# Designing a minibinder against an IS200-like transposase domain

The target is a transposase IS200-like domain-containing protein from the Bacteroidota/Chlorobiota group. Every structure and outcome below is computed, and none rests on a binding measurement.

Target sequence: MHLVREGALAVVSGLSRLIHHTVHPAYTCFPIISQGAIMMSSVGIHLLILSEQTSASFPVQSAEMVHSELRRCCVRRNSVLHASHVLADHMHVLIETEAEDQASEIIADIVATIQKTFRITSRNIVFQDGIHVTLLPPWHLDILSAFVENQDSYHVKYTVSEELERVFLPGLPIPSAAAS

Starting binder sequence: QKFYIPSNFAKEHKGEYFPAIIKRAKELIELLDKYESGEIELSESELQQIINELEELEETYEYIAKL

Co-folded model of the target and the binder:
């Protein structure tokens, strides 16, 4: 039934004990040694971008150029590109950022970078309205990175519509970049 | 709760999800142990963030276990 149950039960038991421990008066008695960024919260952001019905296919041959431009974009935003993959009818981008309060601006920059890079091929490429955005805890990133890197194998069995139903939430409009 | 776990994907990949959750929880518990021993200092806000994340990990584990 539960292949890692013994380990999971130990962690769950420890979690419950630790929660009760948090009201301990230990806060007032310890020397202060700053470590600042130990609990630096970051967030994973996954984008799924679909081509419009009338669009030309995404230029799969441009995937390395797209990845390189996205990496530069992420560096400018103090963010990390974990994975990207370009398919004929959709693409994936997976990033990590500590600047969650700027997520809509970062997403807008990513989308603009992809559009600019695709225009180099002179193709008539149009995105569907509404980018599918999923926010992820950082520990989830390795799991999704592997999935994004294995997209060719996944789509032997599943369409992008089935992928949306099985893996990802419905798309959301690009919030602030669309207004600019 | 602003994070989403894709239920069908998680159901098919429990062998990847459970170890990842346990690993993260152990990392956070180790931070709390270091704080208790005086090896590191944590602000009240940082302590609360650790507790909140541990609670979220427990909830996520229980959710996936039911899938």
């Amino acid at each position: 039934m539960h292949l890692v149950r013994e380990g999971a039960l130990a962690v769950v038991s420890g979690l419950s004990r630790l929660i009760h421990h948090t009201v301990h008066p230990a806060y007032t008695c310890f020397p202060i040694i700053s470590q600042g960024a130990i609990m630096m919260s970051s967030v994973g952001i996954h984008l799924l971008i679909l081509s419009e019905q009338t669009s030309a296919s995404f230029p799969v041959q441009s995937a390395e150029m797209v990845h390189s431009e996205l990496r530069r974009c992420c560096v400018r935003r103090n963010s990390v590109l974990h994975a990207s993959h370009v398919l004929a009818d959709h693409m994936h981008v997976l990033i990590e950022t500590e600047a969650e309060d700027q997520a809509s601006e970062i997403i807008a920059d990513i989308v603009a970078t992809i559009q600019k890079t695709f225009r180099i091929t002179s193709r008539n490429i149009v995105f569907q309205d509404g980018i599918h955005v999923t926010l992820l805890p950082p520990w989830h990133l390795d799991i999704l990175s592997a999935f994004v890197e294995n997209q060719d194998s996944y789509h032997v069995k599943y369409t992008v519509s089935e992928e949306l139903e099985r893996v990802f939430l419905p798309g959301l409009p690009i919030p602030s970049a669309a207004a600019s | 709760q602003k994070f989403y776990i894709p239920s069908n994907f998680a159901k098919e990949h429990k062998g990847e999800y459970f170890p990842a959750i346990i690993k993260r929880a152990k990392e956070l518990i180790e931070l709390l142990d270091k704080y208790e021993s005086g090896e590191i200092e944590l602000s009240e806000s940082e302590l609360q963030q650790i507790i909140n994340e541990l609670e979220e990990l427990e909830e996520t584990y229980e959710y996936i276990a039911k899938l």

The 67-residue binder has an N-terminal loop followed by two helices. In the loop, F3 rests against target V43, L135, L136 and P137, and K2 pairs with target E100. From the first helix, F9 meets target I143, F147 and V167, while Y17 hydrogen-bonds to target H140. Binder residues from both helices, including I21 and L57, gather around target W139.

Each candidate is compared with the parent, the best design so far. Substitutions always name binder residues.

## 1. E30->D

E30, in the first helix, has no persistent contact with the target. Shortening it is predicted to be neutral, and the parent stays. The binder shifts and D30 touches target F30, but a small carboxylate probably gains little against an aromatic ring.

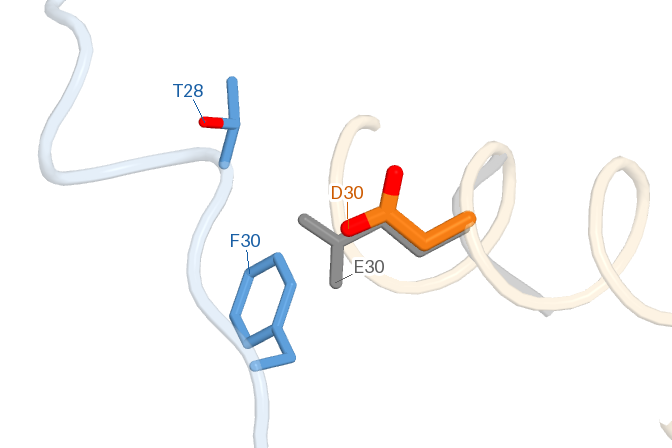
E30->D near target T28 and F30, with the old binder laid onto the new pose, the old side chain gray, the new one orange and target residues blue. In every panel, a dashed line is a polar contact in that particular model; the description keeps to bonds found in a majority of the models.

## 2. D33->E and Y63->M

Neither D33 in the first helix nor Y63 in the second makes lasting contact with the target. Computed binding goes up, and this candidate becomes the parent.

E33 still has no partner, but M63 lies against target L172 and P175. In the shifted pose, binder F3 adds packing and a backbone hydrogen bond with target I174, and binder Y4 meets target G171. Flexible, nonpolar methionine plausibly suits this leucine- and proline-rich loop, although neither substitution is tested alone.

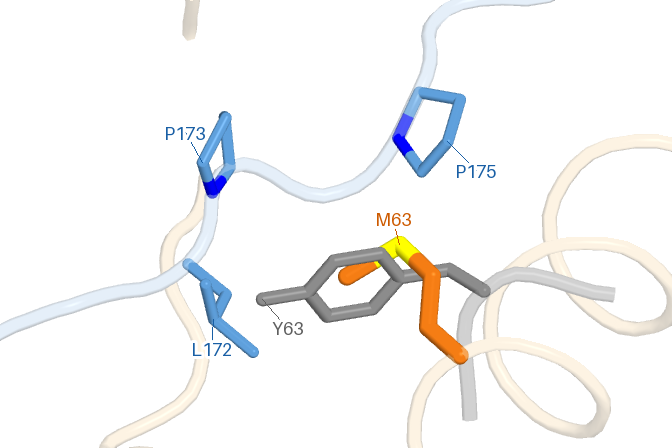
Y63->M with target L172, P173 and P175.

## 3. I21->F and L57->F

I21 and L57, one from each helix, both press against target W139. The result is a large predicted loss, and the pair is dropped. No reliable pose emerges. Two added rings may overcrowd the space around the tryptophan, though either could be responsible.

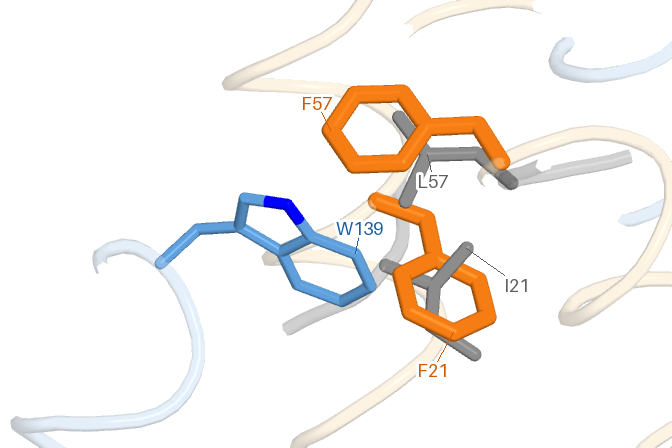
I21->F and L57->F with target W139.

## 4. I51->Y and E56->L

In the parent's second helix, I51 touches target I19 and E56 touches target S176. Predicted affinity is much lower, so the parent is kept.

Y51 finds no stable partner, while L56 meets target I174 and P175. As the binder shifts, its S7, N52 and E59 lose contacts with target P170, A177 and P175, respectively. The new packing apparently cannot offset what is lost along this loop and at target I19.

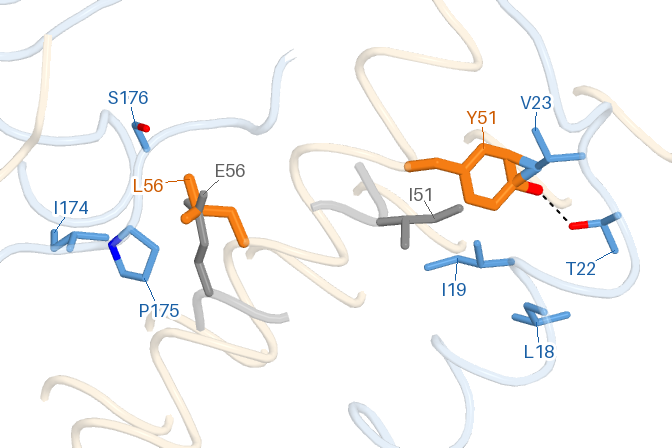
I51->Y and E56->L with target L18, I19, T22, V23 and I174 to S176.

## 5. E12->K

E12, in the first helix, forms a salt bridge with target R166. Reversing its charge leaves computed binding about the same, and E12 is retained.

K12 now sits near a like charge, while the shifted binder gains a hydrogen bond from its N8 to the backbone of target L169. That may compensate, or the salt bridge may contribute little, as is common in exposed positions.

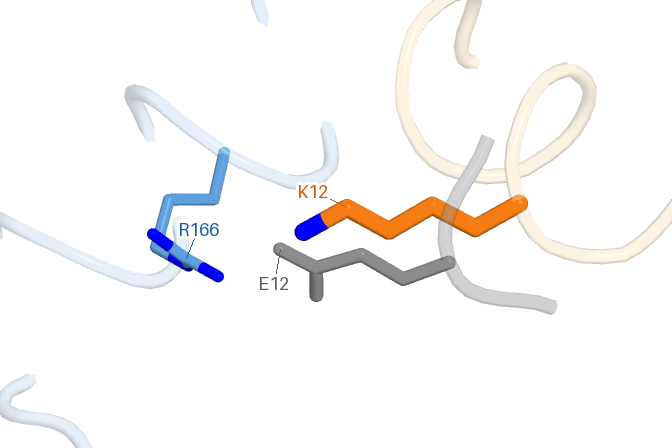
E12->K with target R166.

## 6. F9->I and E16->Q

F9 lies against target I143, F147 and V167, and its backbone hydrogen-bonds to target R166. E16, further along the helix, only grazes target I143. The pair is predicted to be strongly deleterious and is discarded.

The complex cannot be modelled with confidence. Isoleucine may cover this hydrophobic patch less well than a broad ring, but a contribution from Q16 cannot be excluded.

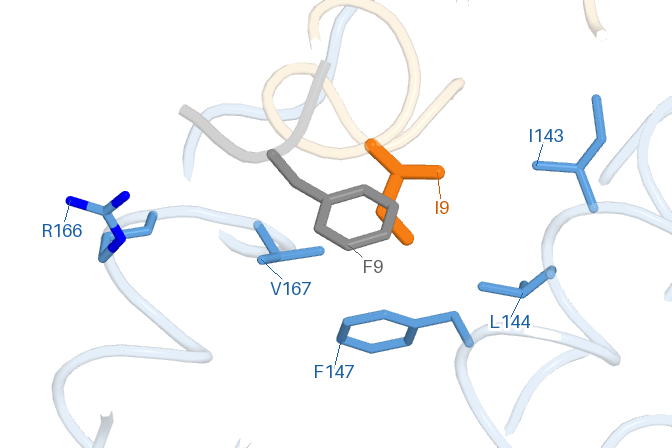
F9->I with target I143, L144, F147, R166 and V167.

## 7. Y4->H and E59->Q

Y4, in the N-terminal loop, lies along target G171, L172 and P173, and E59 in the second helix touches target P175. Predicted affinity hardly changes, and the parent stands.

Both new residues keep those contacts despite a shift in pose. Histidine preserves a flat ring and glutamine preserves side-chain length, which suggests that shape matters more here than the hydroxyl or the charge.

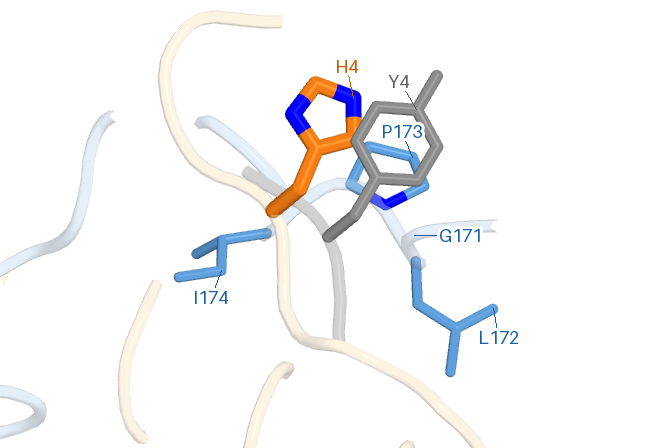
Y4->H with target G171, L172, P173 and I174.

## 8. F3->L

F3 contacts target V43, L135, L136, P137 and I174, and shares a backbone hydrogen bond with I174. Computed binding goes down, so phenylalanine stays.

The pose shifts, and L3 keeps all of these contacts except target V43. Leucine is hydrophobic but smaller, and probably fills the pocket less completely.

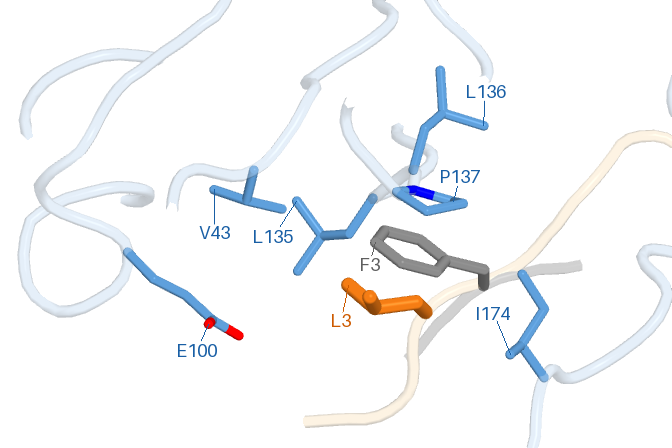
F3->L with target V43, E100, L135, L136, P137 and I174.

## 9. F3->M and E59->S

F3 occupies the pocket just described, and E59 rests on target P175. This pair brings a predicted loss and is not carried forward.

The binder adopts a different pose. M3 leaves the pocket, making only a backbone hydrogen bond with target L169, and S59 has no consistent contact. As with leucine, losing the ring is a likely cause, though the shorter residue at 59 may share responsibility.

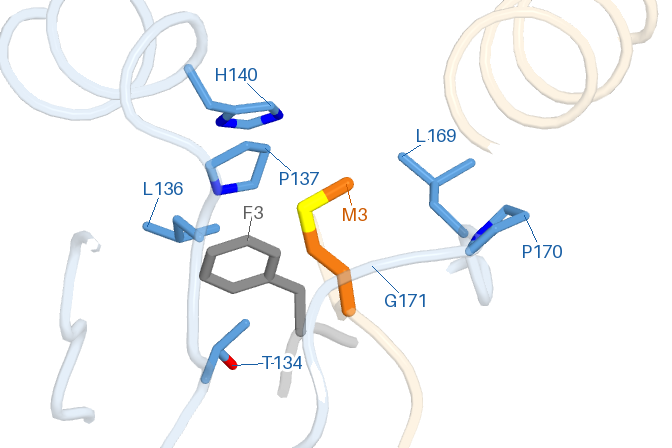
F3->M with target T134, L136, P137, H140 and L169 to G171.

## 10. E56->Y and E58->I

In the second helix, E56 touches target S176, and E58 brushes target V12 and S13. Computed binding falls sharply, leaving the parent in place.

There is no dependable pose from which to read a cause. Both candidates that put a less polar residue at 56 fare badly, but each carries another substitution.

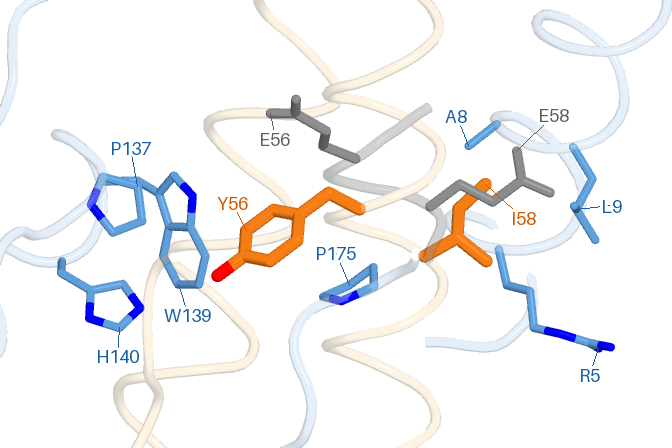
E56->Y and E58->I with target R5, A8, L9, P137, W139, H140 and P175.

## 11. I21->N and K26->D

I21 sits against target W139, whereas K26, in the same helix, has no regular partner. A large predicted loss follows, and neither substitution is kept.

The binder cannot be placed with confidence. Asparagine is a poor match for the face of a tryptophan, so, with candidate 3, this hints that position 21 needs a moderate-sized nonpolar residue. Aspartate at 26 could also weaken the helix.

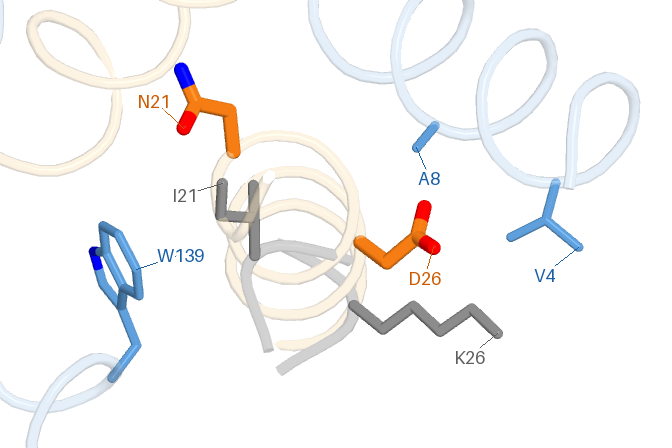
I21->N and K26->D laid onto the parent's pose, with target V4, A8 and W139.

## 12. F9->D

F9, which covers target I143, F147 and V167, now changes alone. Predicted affinity is far lower, and the substitution is rejected.

No trustworthy pose is found. Aspartate removes the ring and would bring a charge onto a nonpolar surface. The importance of F9 can now be seen directly, making it the likelier culprit in candidate 6.

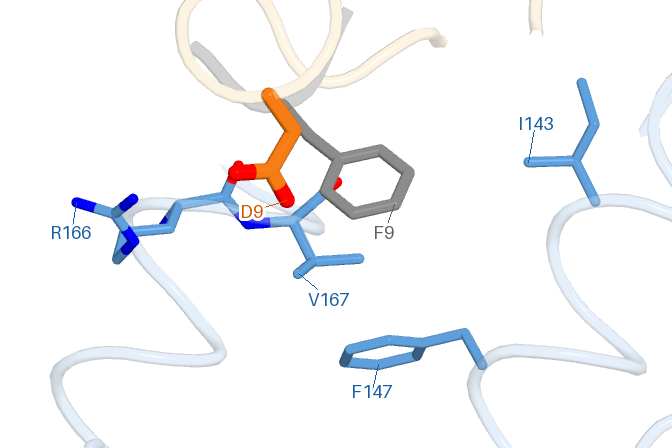
F9->D laid onto the parent's pose, with target I143, F147, R166 and V167.

## 13. P6->N

P6, just before the first helix, touches target V167. The substitution gives a large predicted gain, and this candidate is the new parent.

N6 hydrogen-bonds to the backbone of target E165 and L169 while lying against target R166 and V167. Binder I5 gains a backbone hydrogen bond with target G171 and packs against target L172, although binder S7 loses its bond to target P170. Proline cannot donate hydrogen bonds and restricts the chain. Asparagine probably both satisfies exposed target backbone groups and lets the two loops fit more closely.

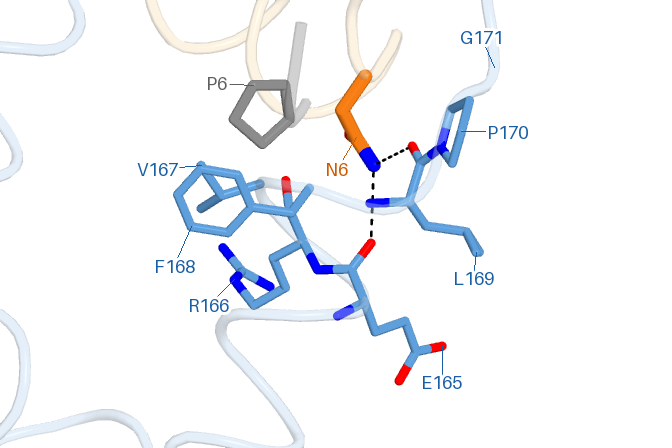
P6->N with target E165 through G171.

## 14. A25->L and E53->V

A25, in the first helix, has no sustained target contact, and E53, in the second, just reaches target W139. Together the substitutions are predicted to be strongly deleterious, and the parent remains.

L25 meets target L15, while V53 has no stable partner. The pose shifts, and binder E56 loses its packing with target S176 and A177 and its hydrogen bond to the A177 backbone. Extra bulk at 25 or a valine, which helices disfavor, could underlie that movement.

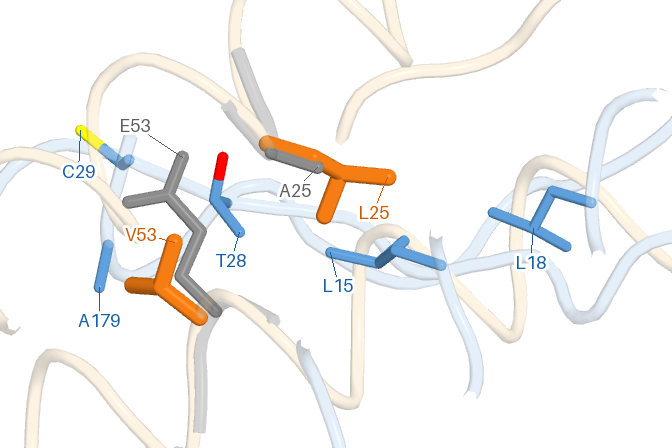
A25->L and E53->V near target L15, L18, T28, C29 and A179, with the old binder laid onto the new pose.

## 15. E16->A

E16 makes only glancing contact with target I143. Trimming it is predicted to be neutral, so the parent is unchanged. A16 touches I143 just as lightly in a shifted pose, suggesting that the glutamate adds little.

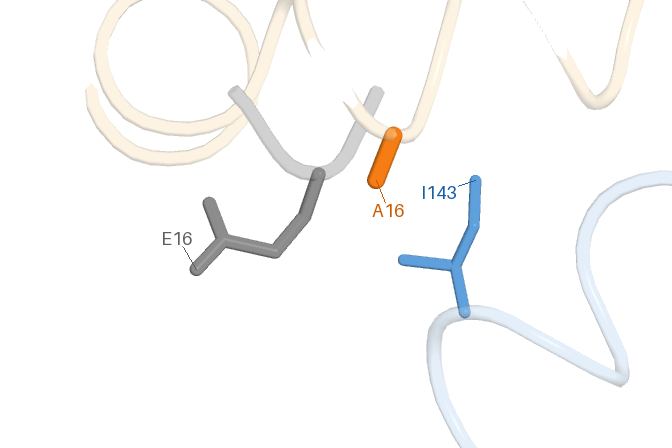
E16->A with target I143.

## The resulting design

Candidate 13 is the best overall, carrying P6->N, D33->E and Y63->M. Its interface is modelled with confidence, and its predicted affinity is much higher than that of the starting design.

Final binder sequence: QKFYINSNFAKEHKGEYFPAIIKRAKELIELLEKYESGEIELSESELQQIINELEELEETYEMIAKL

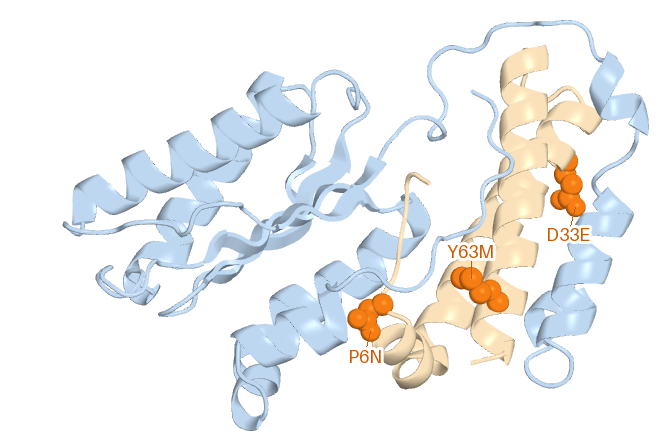
The final complex, with the target pale blue, the binder pale orange and side chains that differ from the start as orange spheres.

## What this target wants from a binder

The predictions favor phenylalanine at binder position 3, in the pocket around target V43 and L135 to P137, and at position 9, over target I143, F147 and V167. Between them they favor asparagine at 6, within a loop that hydrogen-bonds to the target backbone between E165 and I174.

With less certainty, because these positions change only in pairs, they favor aliphatic residues at 21 and 57 against target W139, methionine at 63 against target L172, and glutamate at 56 beside target S176 and A177. Binder positions 12, 16 and 30 tolerate the substitutions tried, as do H4 and Q59 together.

The models argue against replacing the ring at 3 or 9, especially with a charge at 9, and against added bulk or polarity at the aliphatic contacts with target W139. A new hydrophobic contact offers no predicted advantage in these candidates when the binder also loses contacts along the target's C-terminal loop.